# An antibody against a sigma factor-like helix-turn-helix protein

The surface covered by the binder was mostly helical, a mix of leucines, valines and alanines with charged and polar side chains. It belonged to a sigma factor-like helix-turn-helix DNA-binding protein from Pseudomonadota, and the binder was an antibody Fv. All structures and binding outcomes were computed, and none was tested experimentally.

Target: VAVNEDGEAQRDLKKLLHELPEAQRQAILLTKVEGLSIAEASQRTGASESAVKVRVHRGLKRLAALVKV

Starting binder: VH: QVHLVQSGSELKKPGASVKVSCKASGYNAGILLIKWVRQAPGQGLEWMGWIITLIGKSAYAQGFTGRFVFSLDTSVDTAFLEISSLKTEDTGIYYCATSPYSYTGGDISEIEGKDVWGRGTLVTVSS VL: QSVLTQPPSASGTPGQSVNISCSGSSSNIGRSDVYWYQQLPGTAPKLLIYRNNQRASGVPDRFSGSKSDTSASLAISGLRSEDEADYYCATYDSSINGRLFGGGTKLTVL

Binder residues are marked HC (heavy chain) or LC (light chain), and unmarked residues are the target's. Numbering runs sequentially along each chain, without an antibody numbering scheme. Each mutant was compared with the running best, initially the starting binder.

## The Lys14 and Val67 patches and the light-chain rim

The first mutant changed HC isoleucine 108 to tyrosine and LC tyrosine 35 to lysine. HC Ile108 had packed against Lys14 and Leu29, its backbone hydrogen bonding to Lys14, while LC Tyr35 had no steady contact. Predicted binding was unchanged. HC Tyr108 added packing on Leu17 and Arg25 and hydrogen bonds to the Lys14 and His18 backbone. However, the binder shifted and HC Lys57 lost its bonds to the Ala64 and Val67 backbone, perhaps cancelling the gain.

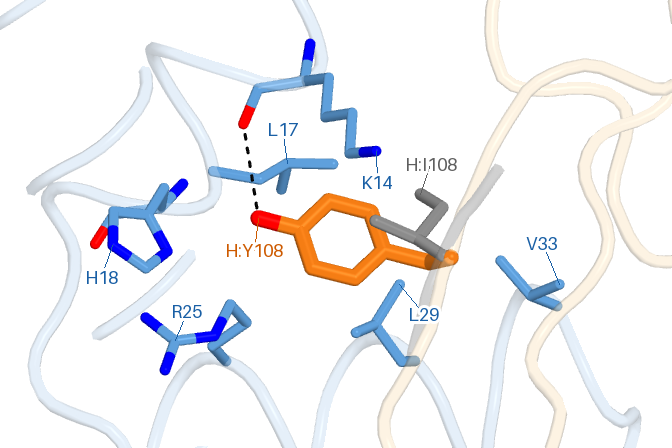
HC isoleucine 108 to tyrosine near Lys14, Leu17 and Leu29, with the old side chain gray, the new one orange and target residues blue. The close-ups each come from a single predicted structure, whose polar contacts are dashed; the text goes by what most predictions agree on, which may be fewer bonds.

Next came HC isoleucine 55 to valine and LC arginine 99 to methionine. The isoleucine had rested on Leu63, Ala64 and Val67, and the arginine had grazed Asp6. Predicted affinity rose, and this became the running best. HC Val55 kept Leu63 and Val67, and LC Met99 met Glu5. The binder resettled, plausibly to its benefit: HC Lys57 traded its backbone bonds for a salt bridge with Asp12, and HC Ile108 reached Leu13 and Val33.

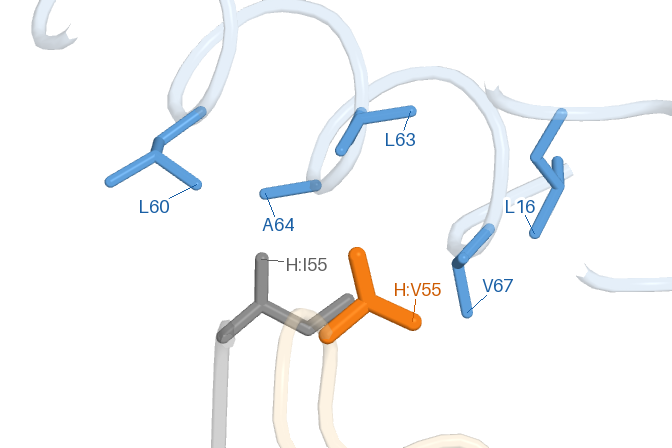
HC isoleucine 55 to valine beside Leu63, Ala64 and Val67.

LC isoleucine 96 to leucine was paired with LC asparagine 97 to glycine. The former had no lasting contact, and the latter only brushed Glu8. Predicted affinity held level. The new residues were equally uninvolved, suggesting that these positions contributed little.

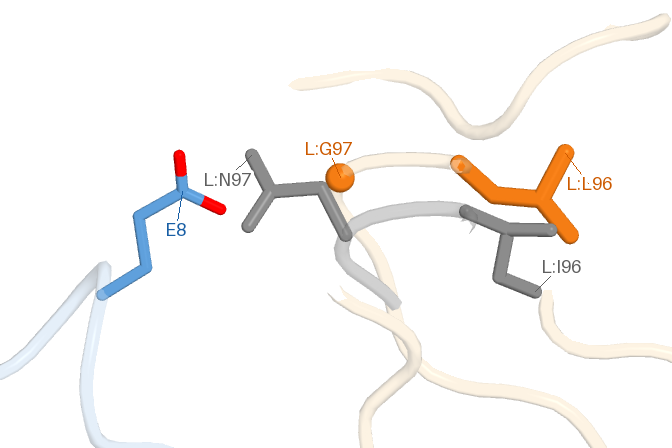
LC isoleucine 96 to leucine and LC asparagine 97 to glycine near Glu8.

HC valine 55 to phenylalanine and LC tyrosine 92 to glycine replaced residues lying on Leu63 and Val67, and on Val3, respectively. Predicted binding stayed about the same. HC Phe55 added Ala64 and HC Lys57 regained its backbone bonds, but the binder moved and HC Gly30 lost a hydrogen bond to Lys32, a seemingly even trade.

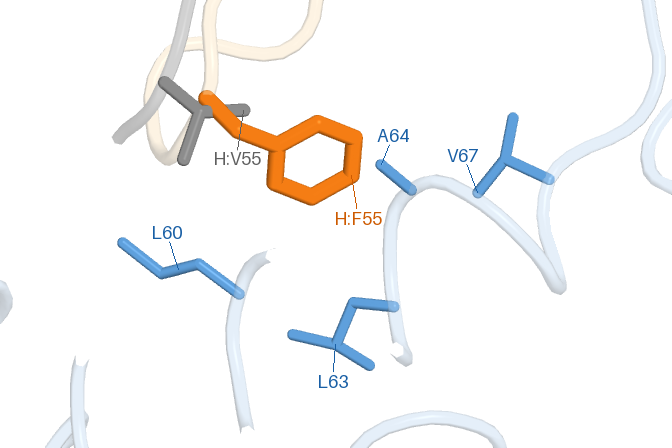
HC valine 55 to phenylalanine near Leu63, Ala64 and Val67, with the old binder overlaid on the new pose.

## Around the helix from Leu29 to Glu34

Another mutant combined HC leucine 32 to phenylalanine with HC tyrosine 103 to proline. The leucine had touched Leu13 and Val33, and the tyrosine had covered Leu29, Leu30 and Val33. Predicted affinity fell sharply. HC Phe32 retained only Leu13, HC Pro103 only Val33, and the binder shifted. Uncovering this hydrophobic patch was probably costly.

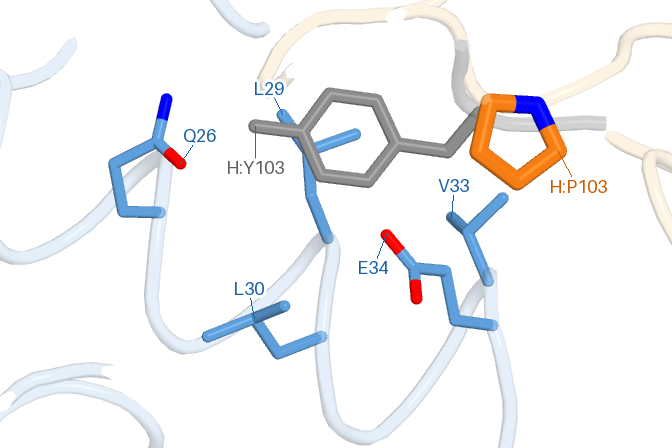
HC tyrosine 103 to proline beside Leu29, Leu30 and Val33.

HC glycine 30 to glutamate came with LC arginine 31 to tyrosine. The glycine had formed a backbone-to-backbone hydrogen bond with Lys32, while the arginine had skimmed the target's first three residues. Predicted binding was far weaker. HC Glu30 lost the bond, and LC Tyr31 found no steady partner. Glycine, lacking a side chain, may have allowed the backbones their close approach.

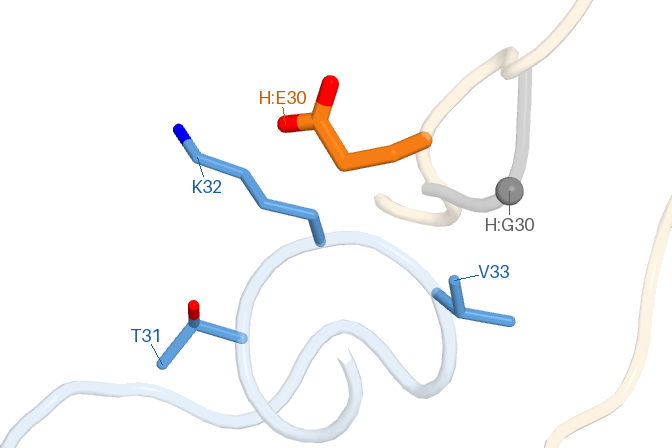
HC glycine 30 to glutamate near Thr31, Lys32 and Val33.

HC leucine 33 to methionine and HC valine 55 to leucine altered residues packed on Asp6 and Ala9, and on Leu63 and Val67. The pair was predicted to impair binding. HC Met33 moved to Leu13, and HC Leu55 exchanged Val67 for Leu60. The repositioned binder lost the HC Gly30 bond, though an earlier mutant had absorbed that loss, so it was probably not the whole cause.

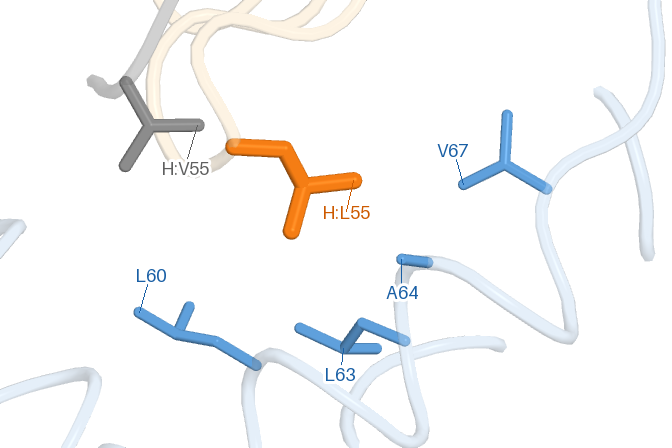
HC valine 55 to leucine near Leu60, Leu63 and Val67, with the old binder overlaid on the new pose.

HC alanine 29 to glycine was tried with HC aspartate 107 to threonine. The alanine had lightly touched Lys32 through Gly35, and the aspartate had formed a salt bridge with Lys14. Predicted affinity fell. HC Gly30 gained a backbone bond to Val33, but neutral HC Thr107 scarcely reached Lys14. The missing charge pair, or a floppier loop, could have been responsible.

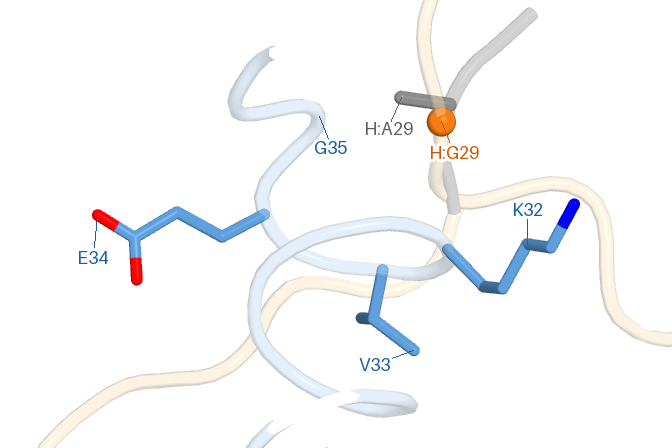
HC alanine 29 to glycine beside Lys32, Val33, Glu34 and Gly35.

## The helix from Glu8 to His18 and its neighbours

HC tryptophan 50 to tyrosine accompanied HC serine 102 to arginine. The tryptophan had packed on Ala9, and the serine had grazed Val33. These substitutions were predicted to boost binding and were carried forward. HC Tyr50 covered Glu8 and Ala9 and hydrogen bonded to Asp12, whose carboxylate suits a hydroxyl donor. LC Tyr92 also gained a bond to Arg11, while HC Arg102 stayed peripheral. The new polar contacts may have helped.

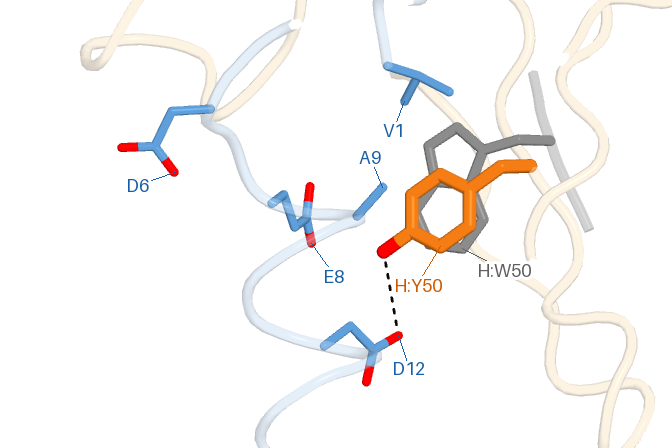
HC tryptophan 50 to tyrosine near Glu8, Ala9 and Asp12.

Then came HC tyrosine 101 to serine and HC aspartate 107 to tyrosine. HC Tyr101 had packed on Gln10 and Leu13 and hydrogen bonded to Gln10, while the aspartate now hardly touched Lys14. Predicted binding was weaker. HC Ser101 barely reached the target, HC Tyr107 made no steady contact, and HC Ile108 lost Leu13 and Leu29. Serine was probably too short to replace the ring.

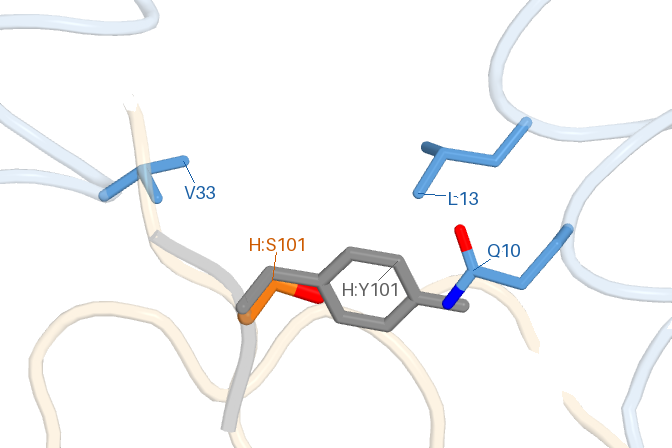
HC tyrosine 101 to serine near Gln10, Leu13 and Val33.

HC tyrosine 101 to phenylalanine, with HC leucine 33 to methionine, changed that same partner of Gln10 and Leu13 along with a residue resting on Ala9. This was predicted to diminish binding. HC Met33 added Asp6, but HC Phe101 lost Leu13 and the hydrogen bond. The hydroxyl may have mattered, although methionine here had already appeared in one weaker prediction.

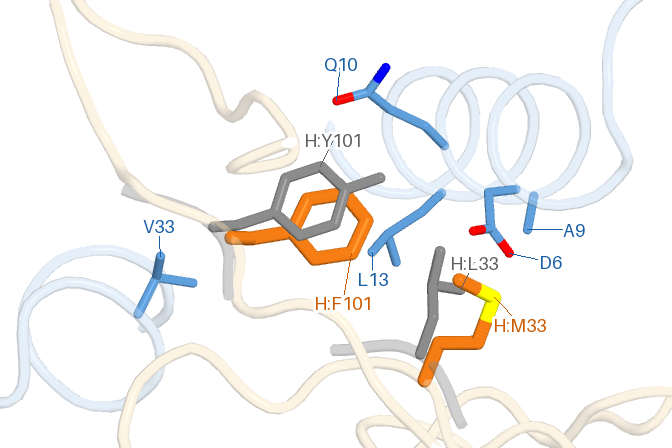
HC tyrosine 101 to phenylalanine and HC leucine 33 to methionine near Ala9, Gln10 and Leu13.

HC lysine 35 to arginine was joined by HC tyrosine 103 to phenylalanine. The lysine had no stable contact, and the tyrosine lay across Leu29, Leu30 and Val33. Predicted affinity was essentially unaltered. HC Arg35 brushed Ala9, and HC Phe103 kept all three partners, suggesting that this patch needed only the ring.

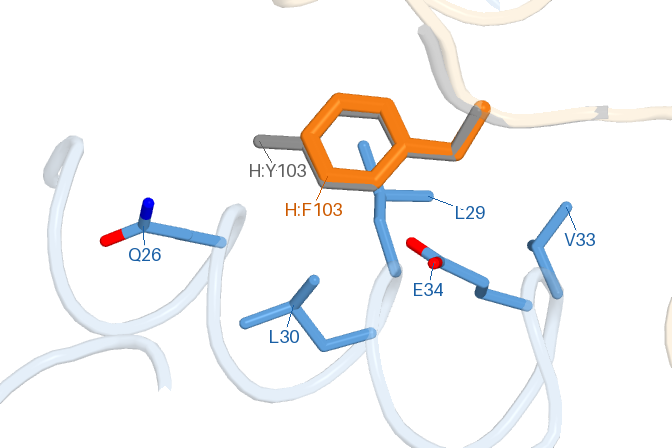
HC tyrosine 103 to phenylalanine against Leu29, Leu30 and Val33.

HC valine 55 to phenylalanine returned, now with LC tyrosine 92 to asparagine. The valine had touched Leu63 and Val67, while the tyrosine had packed on Gly7 and bonded to Arg11. Predicted affinity dropped. HC Phe55 added Leu16, but HC Leu54 lost Leu63 and LC Asn92 lost Arg11. That bond, absent when the tyrosine was previously replaced, might explain the different outcome.

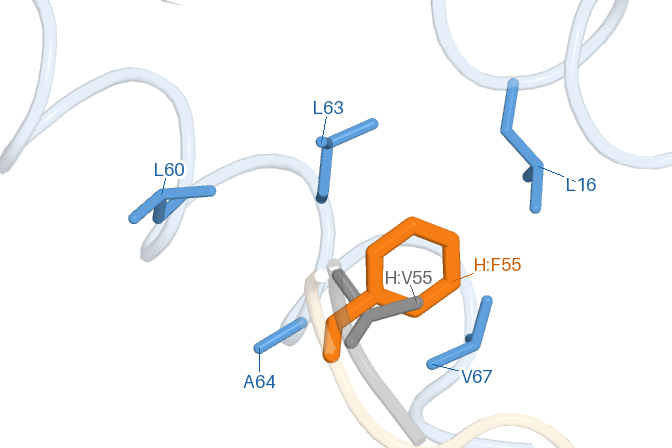
HC valine 55 to phenylalanine near Leu16, Leu63 and Val67.

HC leucine 33 to valine and HC serine 99 to valine changed a residue on Ala9 and one without steady contact. Predicted binding was stronger, giving a new running best. HC Val33 kept Ala9, HC Val99 remained off the target, and HC Ile108 gained Leu17. These contacts explained little, though the branched valines may have steadied the loops.

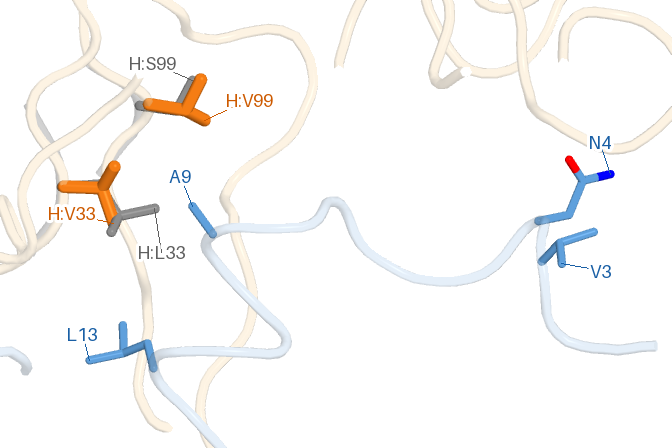
HC leucine 33 to valine and HC serine 99 to valine, shown with Ala9 and Leu13.

HC tyrosine 50 to tryptophan was combined with HC isoleucine 108 to proline. The tyrosine had covered Glu8 and Ala9 and bonded to Asp12. The isoleucine had touched Leu13, Leu17 and Leu29 and bonded to Lys14. Predicted binding hardly moved. Both hydrogen bonds vanished, so neither seemed indispensable. HC Trp50 packed on Asp12, HC Pro108 kept Leu17 and Leu29, and a new HC Gly106 backbone bond to Arg25 perhaps compensated.

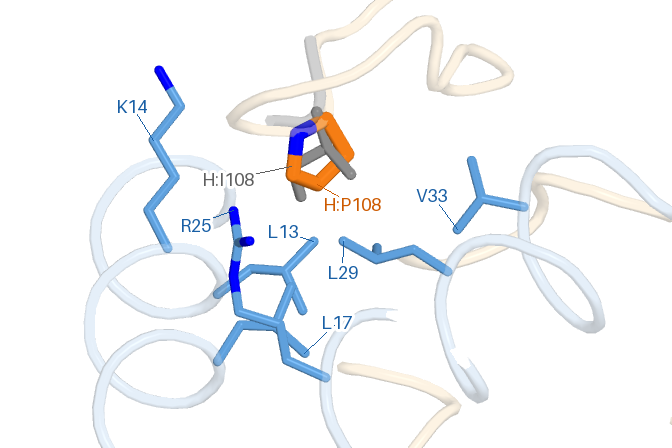
HC isoleucine 108 to proline near Lys14, Leu17, Arg25 and Leu29.

HC valine 33 to threonine and HC isoleucine 52 to methionine replaced residues packed on Ala9, and on Asp12 and Leu13. The mutant was predicted to impair binding. Polar HC Thr33 barely met Ala9, and flexible HC Met52 kept only Leu13, suggesting a looser fit against this helix.

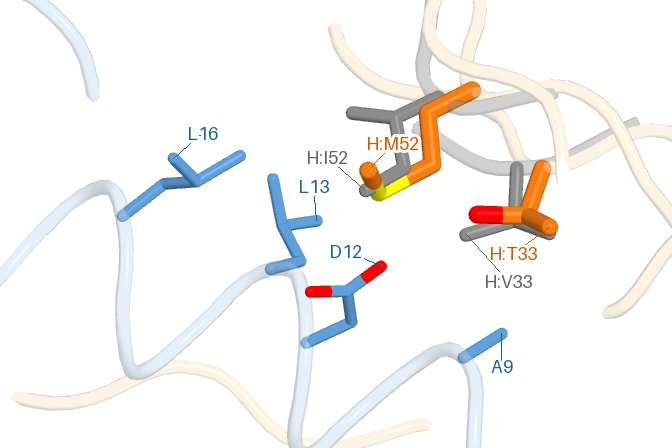
HC valine 33 to threonine and HC isoleucine 52 to methionine near Ala9, Asp12 and Leu13.

## What the target surface wanted

The overall best carried HC Val33, HC Tyr50, HC Val55, HC Val99, HC Arg102 and LC Met99. Its interface was confidently modelled, and its predicted binding was far stronger than at the start.

Final binder: VH: QVHLVQSGSELKKPGASVKVSCKASGYNAGILVIKWVRQAPGQGLEWMGYIITLVGKSAYAQGFTGRFVFSLDTSVDTAFLEISSLKTEDTGIYYCATVPYRYTGGDISEIEGKDVWGRGTLVTVSS VL: QSVLTQPPSASGTPGQSVNISCSGSSSNIGRSDVYWYQQLPGTAPKLLIYRNNQRASGVPDRFSGSKSDTSASLAISGLRSEDEADYYCATYDSSINGMLFGGGTKLTVL

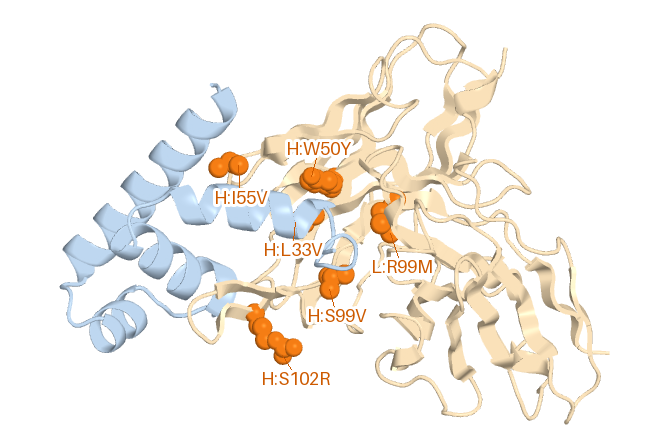
The final complex, with the target pale blue, the binder pale orange and side chains differing from the start as orange spheres.

Because substitutions came in pairs, lessons about single positions remained inferences. The predictions favored a heavy-chain interface built on hydrophobic packing: an aromatic ring at HC 103 over Leu29, Leu30 and Val33, and leucine at HC 32 against Leu13 and Val33. Compact branched side chains suited HC 33 on Ala9, HC 52 on Leu13, and HC 55 on Leu63 and Val67. HC 108 tolerated several shapes that covered Leu17 and Leu29.

Among polar contacts, they favored HC Gly30 bonded to the Lys32 backbone, HC Tyr101 against Gln10, and HC Lys57 and HC Tyr50 meeting Asp12, although tryptophan could also serve at HC 50. They argued against glutamate at HC 30, proline at HC 103, methionine or threonine at HC 33, and replacing HC Tyr101 or HC Asp107. Extra bulk at HC 55 or HC 108 brought more contacts but no predicted gain.